Reading a Binder Interface, One Swap at a Time

The target is a Thoeris anti-defense 2-like domain-containing protein from bacteria, and the binder is a minibinder of 85 residues built from three helices. Here are the two sequences to keep at hand.

Target sequence: MNFGQAFEQVKQGKGMRLPQWKEDVVIRCAFPPDMKDTRAGIAHAICTDVCLALNKELTEAQESTIRAAVRNRIGEQMTAPYLYVESRFGRVPWKETMIELFSEDWEVVE

Starting binder sequence: SEEAKEELKKIIEVLEKRKERVKKAIEALKKSGSDDYSITEAQPFYEAIDDLIDLFESVFNSESGNEESDPEVISFYEAFFLPPN

In silico complex, binder last:
Amino acid sequence: MNFGQAFEQVKQGKGMRLPQWKEDVVIRCAFPPDMKDTRAGIAHAICTDVCLALNKELTEAQESTIRAAVRNRIGEQMTAPYLYVESRFGRVPWKETMIELFSEDWEVVE
Amino acid sequence: SEEAKEELKKIIEVLEKRKERVKKAIEALKKSGSDDYSITEAQPFYEAIDDLIDLFESVFNSESGNEESDPEVISFYEAFFLPPN
């Protein structure tokens, strides 16, 4: 199959490889967590820490200012999906070549 | 106001401890050979808490007049120094 066909399967949690690669070499996709959920979790952890430090509940204003500060600081980082090579040596970012991208010999693996 | 300063000091201390725990977690992930994905989740937490500590320190020092006010510092000052409304 071509790269596009294999890539759609990889985005769904499968792997892809070319037949000439060693048998342990597979391309997979990483999906970082939704940054909205990460911001909420971090903001909650910080608010919990502050609440414990004060030994009392935070006011709405205090919670809101902490939440906004976390959102402003984390929202500048990109969490886009990416492709990586998995092998016996671990995981490394995939450095594709045009020969690989234009190959029609891609195989989907589990 | 002195109570508010004491509270801010406690907050800064707790956040410093959290920051150190997150830093140690990141170091452990690197040593274990965990993928970059796990590190990319923990690194933003470390950076955000480090910046928030600086923000609380700016609020703590604002009555001494040695910090330039910005809107975020003002919002934190109002939330933590003027709580009774």

The site on the target is mostly helical. It offers greasy side chains (I42, I46, V50, L54, I66, A69, I74), with charged residues among them (D49, K56, R73, R91) and a loop carrying F31 and P33. In the starting design, helix 1 of the binder lays I11 and V14 against V50, L54, D49 and A53, while E7 pairs with K56 and R18 with D49. Helix 2 brings F45 and L52 to I42 and I46, and D51 to R73. Helix 3 adds F76, A79 and F80 around A61, Q62, T65, I66 and A69, and E72 forms a second salt bridge with R73.

Both the structures and the binding outcomes here are computed from models of the complex; nothing has been measured. Each variant is compared with the current lead, the best design so far by prediction. Try to answer each question before reading on.

Is predicted binding to the target preserved in the K17→A variant? K17 is on helix 1 of the binder.

Result: No, it's predicted to be reduced, so the starting design remains the current lead. Neither the old lysine nor the new alanine has a steady contact with the target. The one recorded difference is elsewhere: the binder's F45 no longer rests against the target's I46. The contacts don't show why a swap at K17 would cause that.

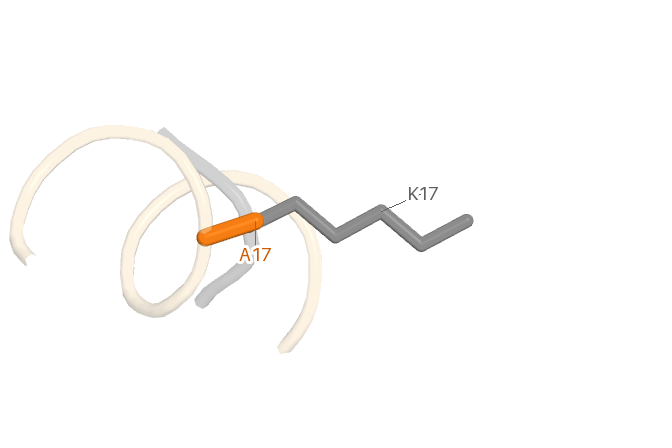
Close-up of K17→A, old side chain gray and new one orange; no target residue, which would be blue, is close enough to be drawn. Each close-up shows one of several predicted models, with close polar atoms joined by dashes; the text follows the consensus of the predictions, so the two can differ.

Does Y37→K + E72→M undermine what the current lead already does well against the target? Y37 is on helix 2 and E72 on helix 3.

Result: No, it's predicted to build on it, and this variant becomes the current lead. Y37 had only loose contact with F31, P33 and Y82, and K37 has none that is steady. E72 gives up its salt bridge with R73, but M72 now lies against A68 and A69. L52 also gains I66 and A69. A likely reason is that a greasy methionine suits those two small alanines, though the swaps came together and neither can take sole credit.

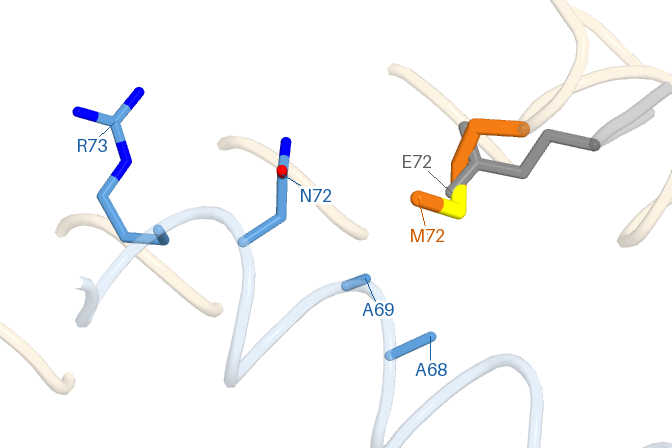
Close-up of E72→M with target residues A68, A69, N72 and R73.

Pick the right word for the A48→E variant's predicted binding: stronger or weaker? A48 is on helix 2, against the target's R73.

Result: Weaker, by a large margin, and the current lead stands. The model doesn't settle on a trustworthy placement, so new contacts can't be read. Glutamate might look like a natural partner for R73, yet the prediction falls sharply. Perhaps the spot simply has room for little more than alanine.

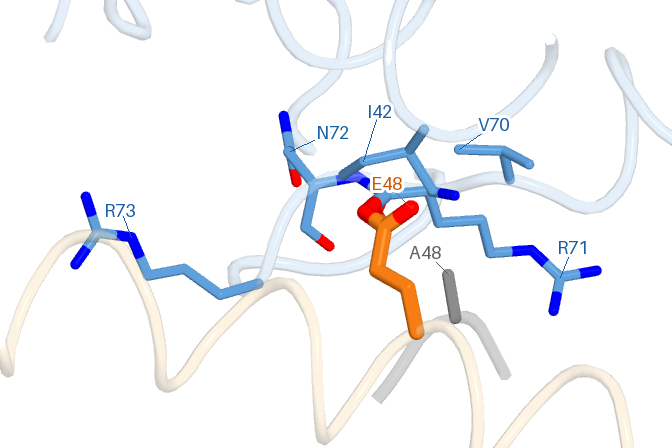
Close-up of A48→E with target residues I42, V70, R71, N72 and R73.

Does E7→L + M72→N + A79→E + F80→L leave the predicted affinity of the binder intact? E7 is on helix 1, and the other three are on helix 3.

Result: No, predicted affinity drops far, and the current lead stays. Before the swaps, E7 paired with K56 and touched L54, M72 covered A68 and A69, A79 sat on A61 and Q62 with a backbone hydrogen bond to Q62, and F80 covered Q62 and I66. The variant has no reliable pose. One plausible cost is E7→L, since leucine has no charge to offer K56, but four swaps at once can't be untangled.

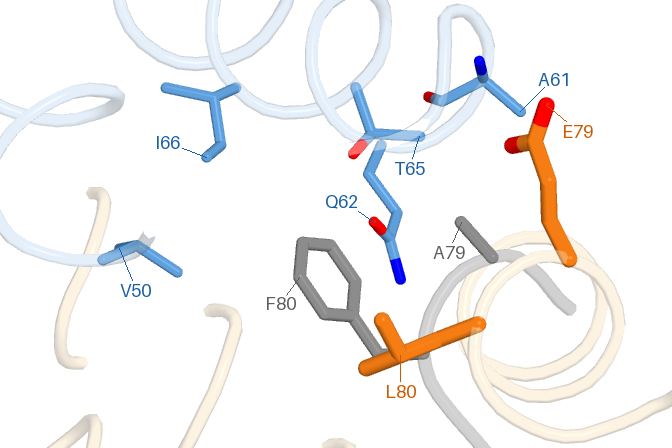
Close-up of F80→L and A79→E, the variant laid onto the earlier design's pose, with target residues V50, A61, Q62, T65 and I66.

Is predicted binding to the target preserved in the L15→M variant? L15 is on helix 1 and only grazes I46.

Result: No, it's predicted to be much reduced, and the current lead is unchanged. This is a single swap between two greasy residues, yet the model loses its confident placement. The slight contact with I46 doesn't explain so large a fall.

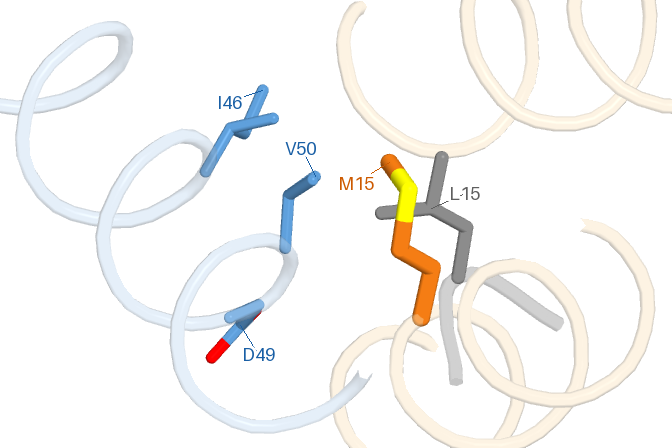
Close-up of L15→M with target residues I46, D49 and V50.

Does P44→L undermine what the current lead already does well against the target? P44 is on helix 2, touching I74.

Result: No, it's predicted to build on it, and the variant becomes the current lead. L44 keeps I74 and adds M35. Nearby, F45 gains A45, K37 gains P33, and M72 gains N72. Because this swap was made alone, the predicted gain belongs to it. The likely reason is that leucine's greasy side chain suits the greasy pair M35 and I74.

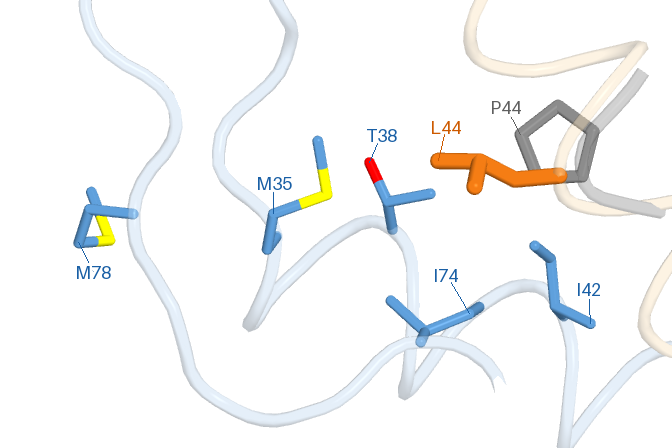
Close-up of P44→L with target residues M35, T38, I42, I74 and M78.

Pick the right word for the S34→R + E41→P + D51→L + A79→G variant's predicted binding: stronger or weaker? S34 is in a loop, E41 and D51 are on helix 2, and A79 is on helix 3.

Result: Weaker, so the current lead stays. R34 finds no steady contact where S34 had grazed R91. P41 touches P33, T38 and I42 only lightly, where E41 sat firmly on P33. L51 leans on A69 and R73 but has lost the salt bridge to R73, and G79's backbone bonds to T65 instead of Q62. The lost charge pair may contribute, though the four swaps can't be separated.

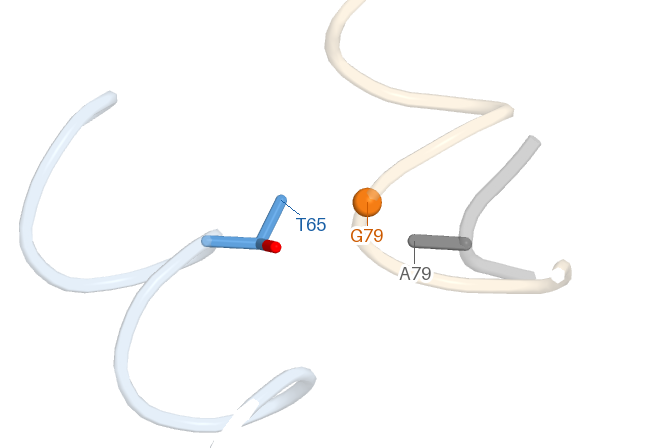
Close-up of A79→G, the old binder laid onto the new pose, with target residue T65.

Does S38→K leave the predicted affinity of the binder intact? S38 is on helix 2.

Result: Yes, predicted affinity is about the same, and the current lead is kept. Neither serine nor lysine has a steady contact with the target, which fits a neutral outcome. Two contacts elsewhere disappear, K10 with L54 and M72 with N72, without a visible penalty.

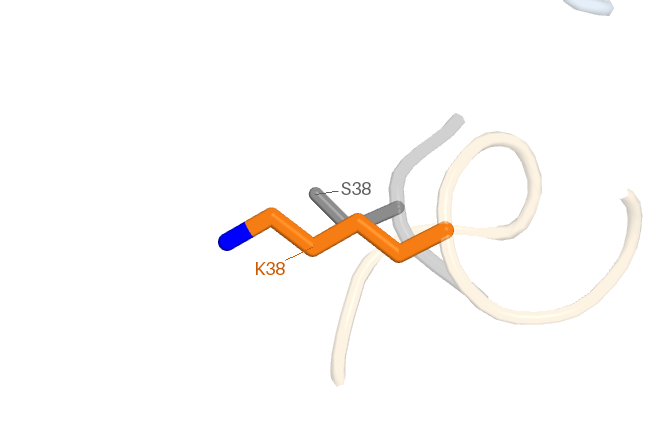
Close-up of S38→K; no target residue is close enough to be drawn.

Is predicted binding to the target preserved in the V14→Q + E57→K variant? V14 is on helix 1 and E57 on helix 2.

Result: Yes, essentially preserved by prediction, and the current lead is kept. Q14 holds the same two neighbors as V14, D49 and A53, while position 57 has no steady contact before or after. Glutamine's longer, polar side chain probably tolerates this mixed spot, where an acid sits beside an alanine.

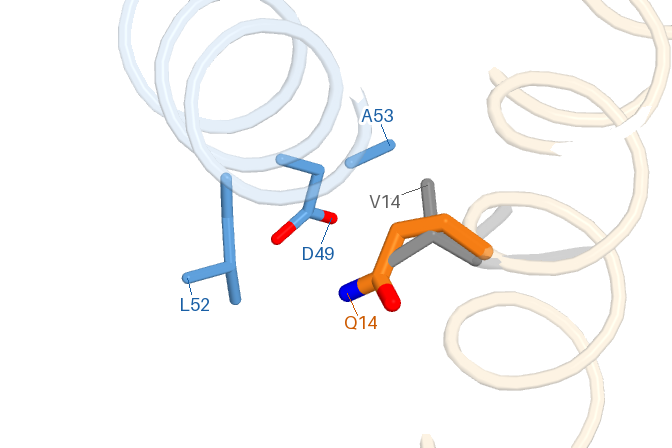
Close-up of V14→Q with target residues D49, L52 and A53.

Does L15→F + L44→A + A48→K + S75→Q undermine what the current lead already does well against the target? L15 is on helix 1, L44 and A48 are on helix 2, and S75 is on helix 3.

Result: Yes, it's predicted to undermine it badly, and the current lead stays. L44 had been covering M35 and I74; the other three made only light contacts. No dependable pose emerges. Cutting L44 back to alanine probably gives up greasy surface, but the blame can't be divided among four swaps.

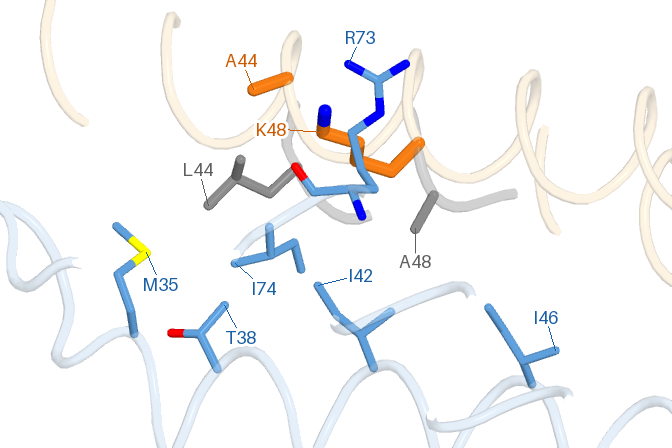
Close-up of A48→K and L44→A, the variant laid onto the earlier design's pose, with target residues M35, T38, I42, I46, R73 and I74.

Pick the right word for the I11→Q + M72→I variant's predicted binding: stronger or weaker? I11 is on helix 1 and M72 on helix 3.

Result: Weaker, by a wide margin, leaving the current lead in place. I11 had rested on V50 and L54, and M72 on A68, A69 and N72; the variant's placement is too uncertain to show what replaces them. A polar glutamine facing V50 and L54 is a reasonable suspect, though M72→I may share the blame.

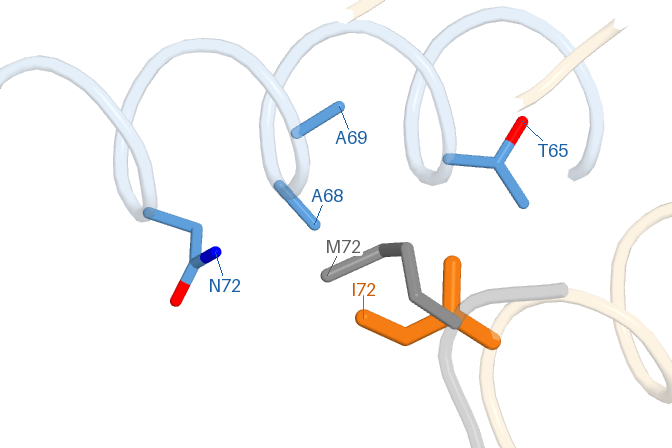
Close-up of M72→I, the variant laid onto the earlier design's pose, with target residues T65, A68, A69 and N72.

Does I11→L + V14→I + R18→W + D51→T leave the predicted affinity of the binder intact? The first three are on helix 1, and D51 is on helix 2.

Result: No, predicted affinity drops steeply, and the current lead stays. I11 and V14 only trade one greasy side chain for another. R18 and D51, however, held salt bridges to D49 and R73, and neither tryptophan nor threonine carries a charge to replace them. That is the likelier cost, but the pose is unreliable and the swaps came as a group.

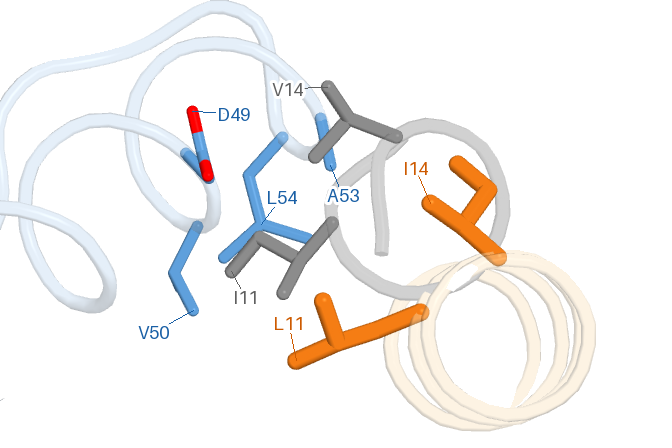
Close-up of I11→L and V14→I with target residues D49, V50, A53 and L54.

Is predicted binding to the target preserved in the E7→D + E20→A + S75→R + P83→N variant? E7 and E20 are on helix 1, S75 is on helix 3, and P83 is in the loop near the end.

Result: Preserved and improved, by prediction, so this variant becomes the current lead. D7 keeps both the salt bridge to K56 and the contact with L54. Positions 20 and 83 have no steady contact before or after. R75 hydrogen-bonds to S64 and T65, where S75 only brushed T65, and P84 gains a backbone hydrogen bond to Q62. Arginine's longer reach may be part of the gain, but no single swap is isolated.

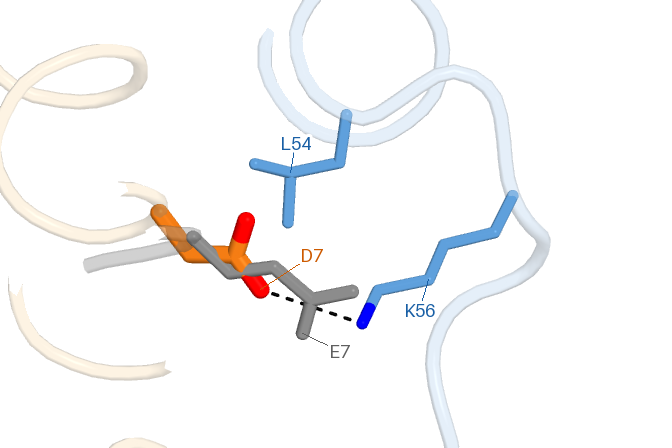
Close-up of E7→D with target residues L54 and K56.

Does E41→K + A79→F undermine what the current lead already does well against the target? E41 is on helix 2 and A79 on helix 3.

Result: Yes, it's predicted to undermine it, and the current lead holds. K41 still sits on P33, just as E41 did. F79 touches A61 and T65 only lightly, and the backbone hydrogen bond from position 79 to Q62 is gone, as is R75's bond to S64. Phenylalanine is probably too bulky for a place that held alanine, though the pair was tested together.

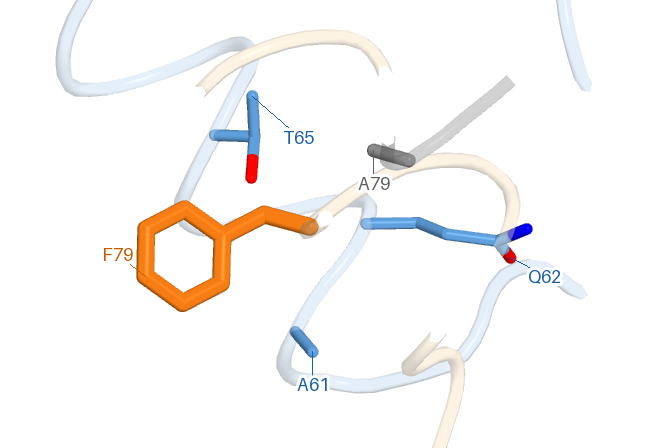
Close-up of A79→F with target residues A61, Q62 and T65.

Pick the right word for the D36→Q + D70→N variant's predicted binding: stronger or weaker? D36 is on helix 2 and D70 in a loop.

Result: Neither; about equal by prediction, and the current lead is kept. D36 had a salt bridge with R91 and a hydrogen bond to Y84. Q36 loses both and leans on F31 instead, while T40 gains contact with F31 and a side-chain hydrogen bond to its backbone. Position 70 has no steady contact either way. The new contacts around F31 may offset the lost charge pair.

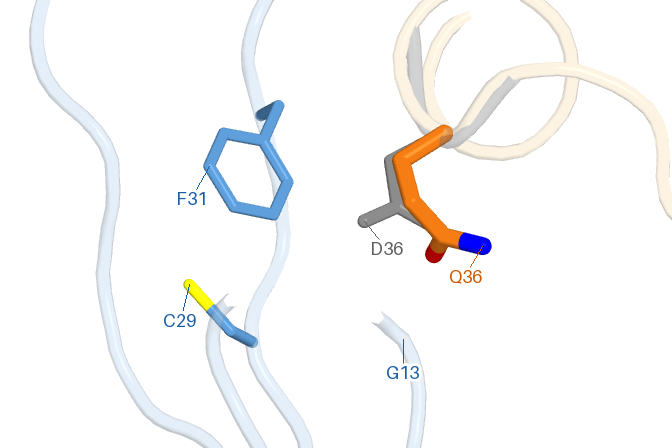
Close-up of D36→Q, the old binder laid onto the new pose, with target residues G13, C29 and F31.

Does D36→S + L55→M leave the predicted affinity of the binder intact? Both positions are on helix 2.

Result: Yes, predicted affinity is roughly unchanged, and the current lead is kept. S36 loses the links to Y84 and R91 and only skims A30 and F31. L55's slight touch on A69 also goes, while A79 picks up A61. The contacts don't clearly explain why so little is lost, but the salt bridge to R91 seems to matter less than it looks.

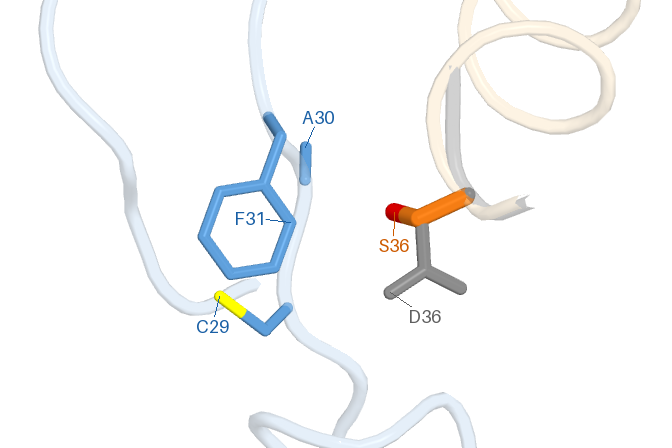
Close-up of D36→S, the old binder laid onto the new pose, with target residues C29, A30 and F31.

Is predicted binding to the target preserved in the V14→F + R18→H + A79→H + F80→T variant? V14 and R18 are on helix 1, A79 and F80 on helix 3.

Result: No, it's predicted to be greatly reduced, and the current lead stays. These positions had covered D49, A53, Q62 and I66, with R18 paired to D49, and the model no longer places the binder with confidence. Threonine is much smaller than phenylalanine and not aromatic, so F80→T probably uncovers Q62 and I66, but its share can't be isolated.

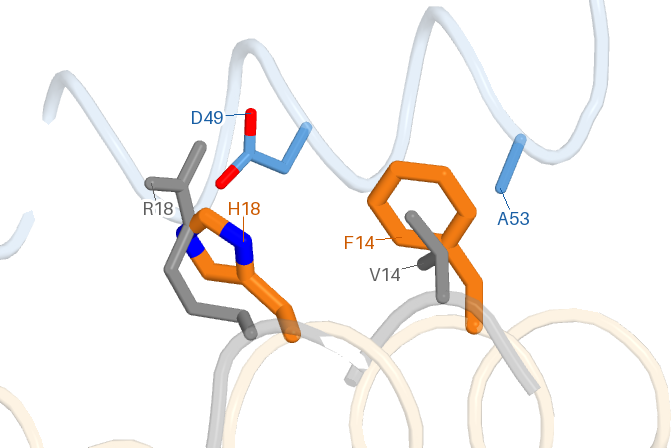
Close-up of V14→F and R18→H with target residues D49 and A53.

The best design overall is therefore the E7→D + E20→A + S75→R + P83→N variant, which also carries Y37→K, E72→M and P44→L. It is predicted to bind far better than the starting design.

Final binder sequence: SEEAKEDLKKIIEVLEKRKARVKKAIEALKKSGSDDKSITEAQLFYEAIDDLIDLFESVFNSESGNEESDPMVIRFYEAFFLNPN

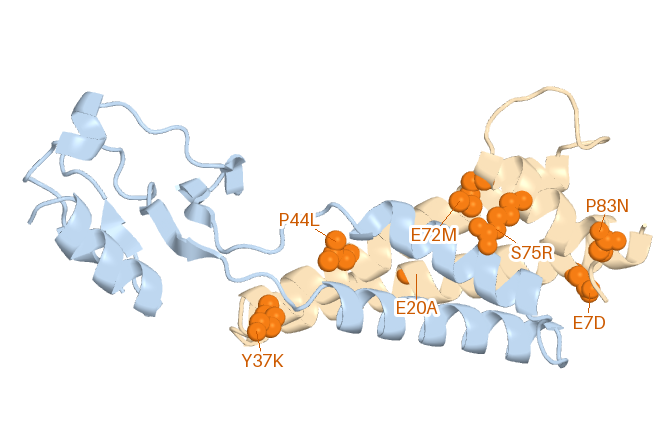
The whole final complex, target pale blue and binder pale orange, with side chains that differ from the start shown as orange spheres.

What does this target want from a binder? The predictions favor greasy side chains on the helical surface: I11 on V50 and L54, F45 and L52 on I42, I46, I66 and A69, and F76 and F80 near T65, I66 and A69. Leucine at 44, facing M35 and I74, has the clearest support, because it was tested alone. Methionine at 72, over A68 and A69, came in with a winning pair, and both attempts to replace it sat in losing groups.

Around that surface, matched charges look worth keeping: an acid at 7 for K56, R18 for D49, and D51 for R73. Every variant that removed one of these charges did worse, though always alongside other swaps. The acid at 36 appears more negotiable, since two variants without it held level. Position 14 accepts glutamine, and arginine at 75 may help by reaching S64 and T65.

As for what to avoid, keep position 48 small: glutamate alone was costly, and lysine was part of a losing group. Leave L15 as it is, since methionine alone cost a great deal even though the contacts don't say why. Alanine at 79 also looks best left alone, as glycine, glutamate, phenylalanine and histidine all appeared in losing variants, though never by themselves. Finally, K17 is a reminder that a residue with no steady contact can still matter to the prediction.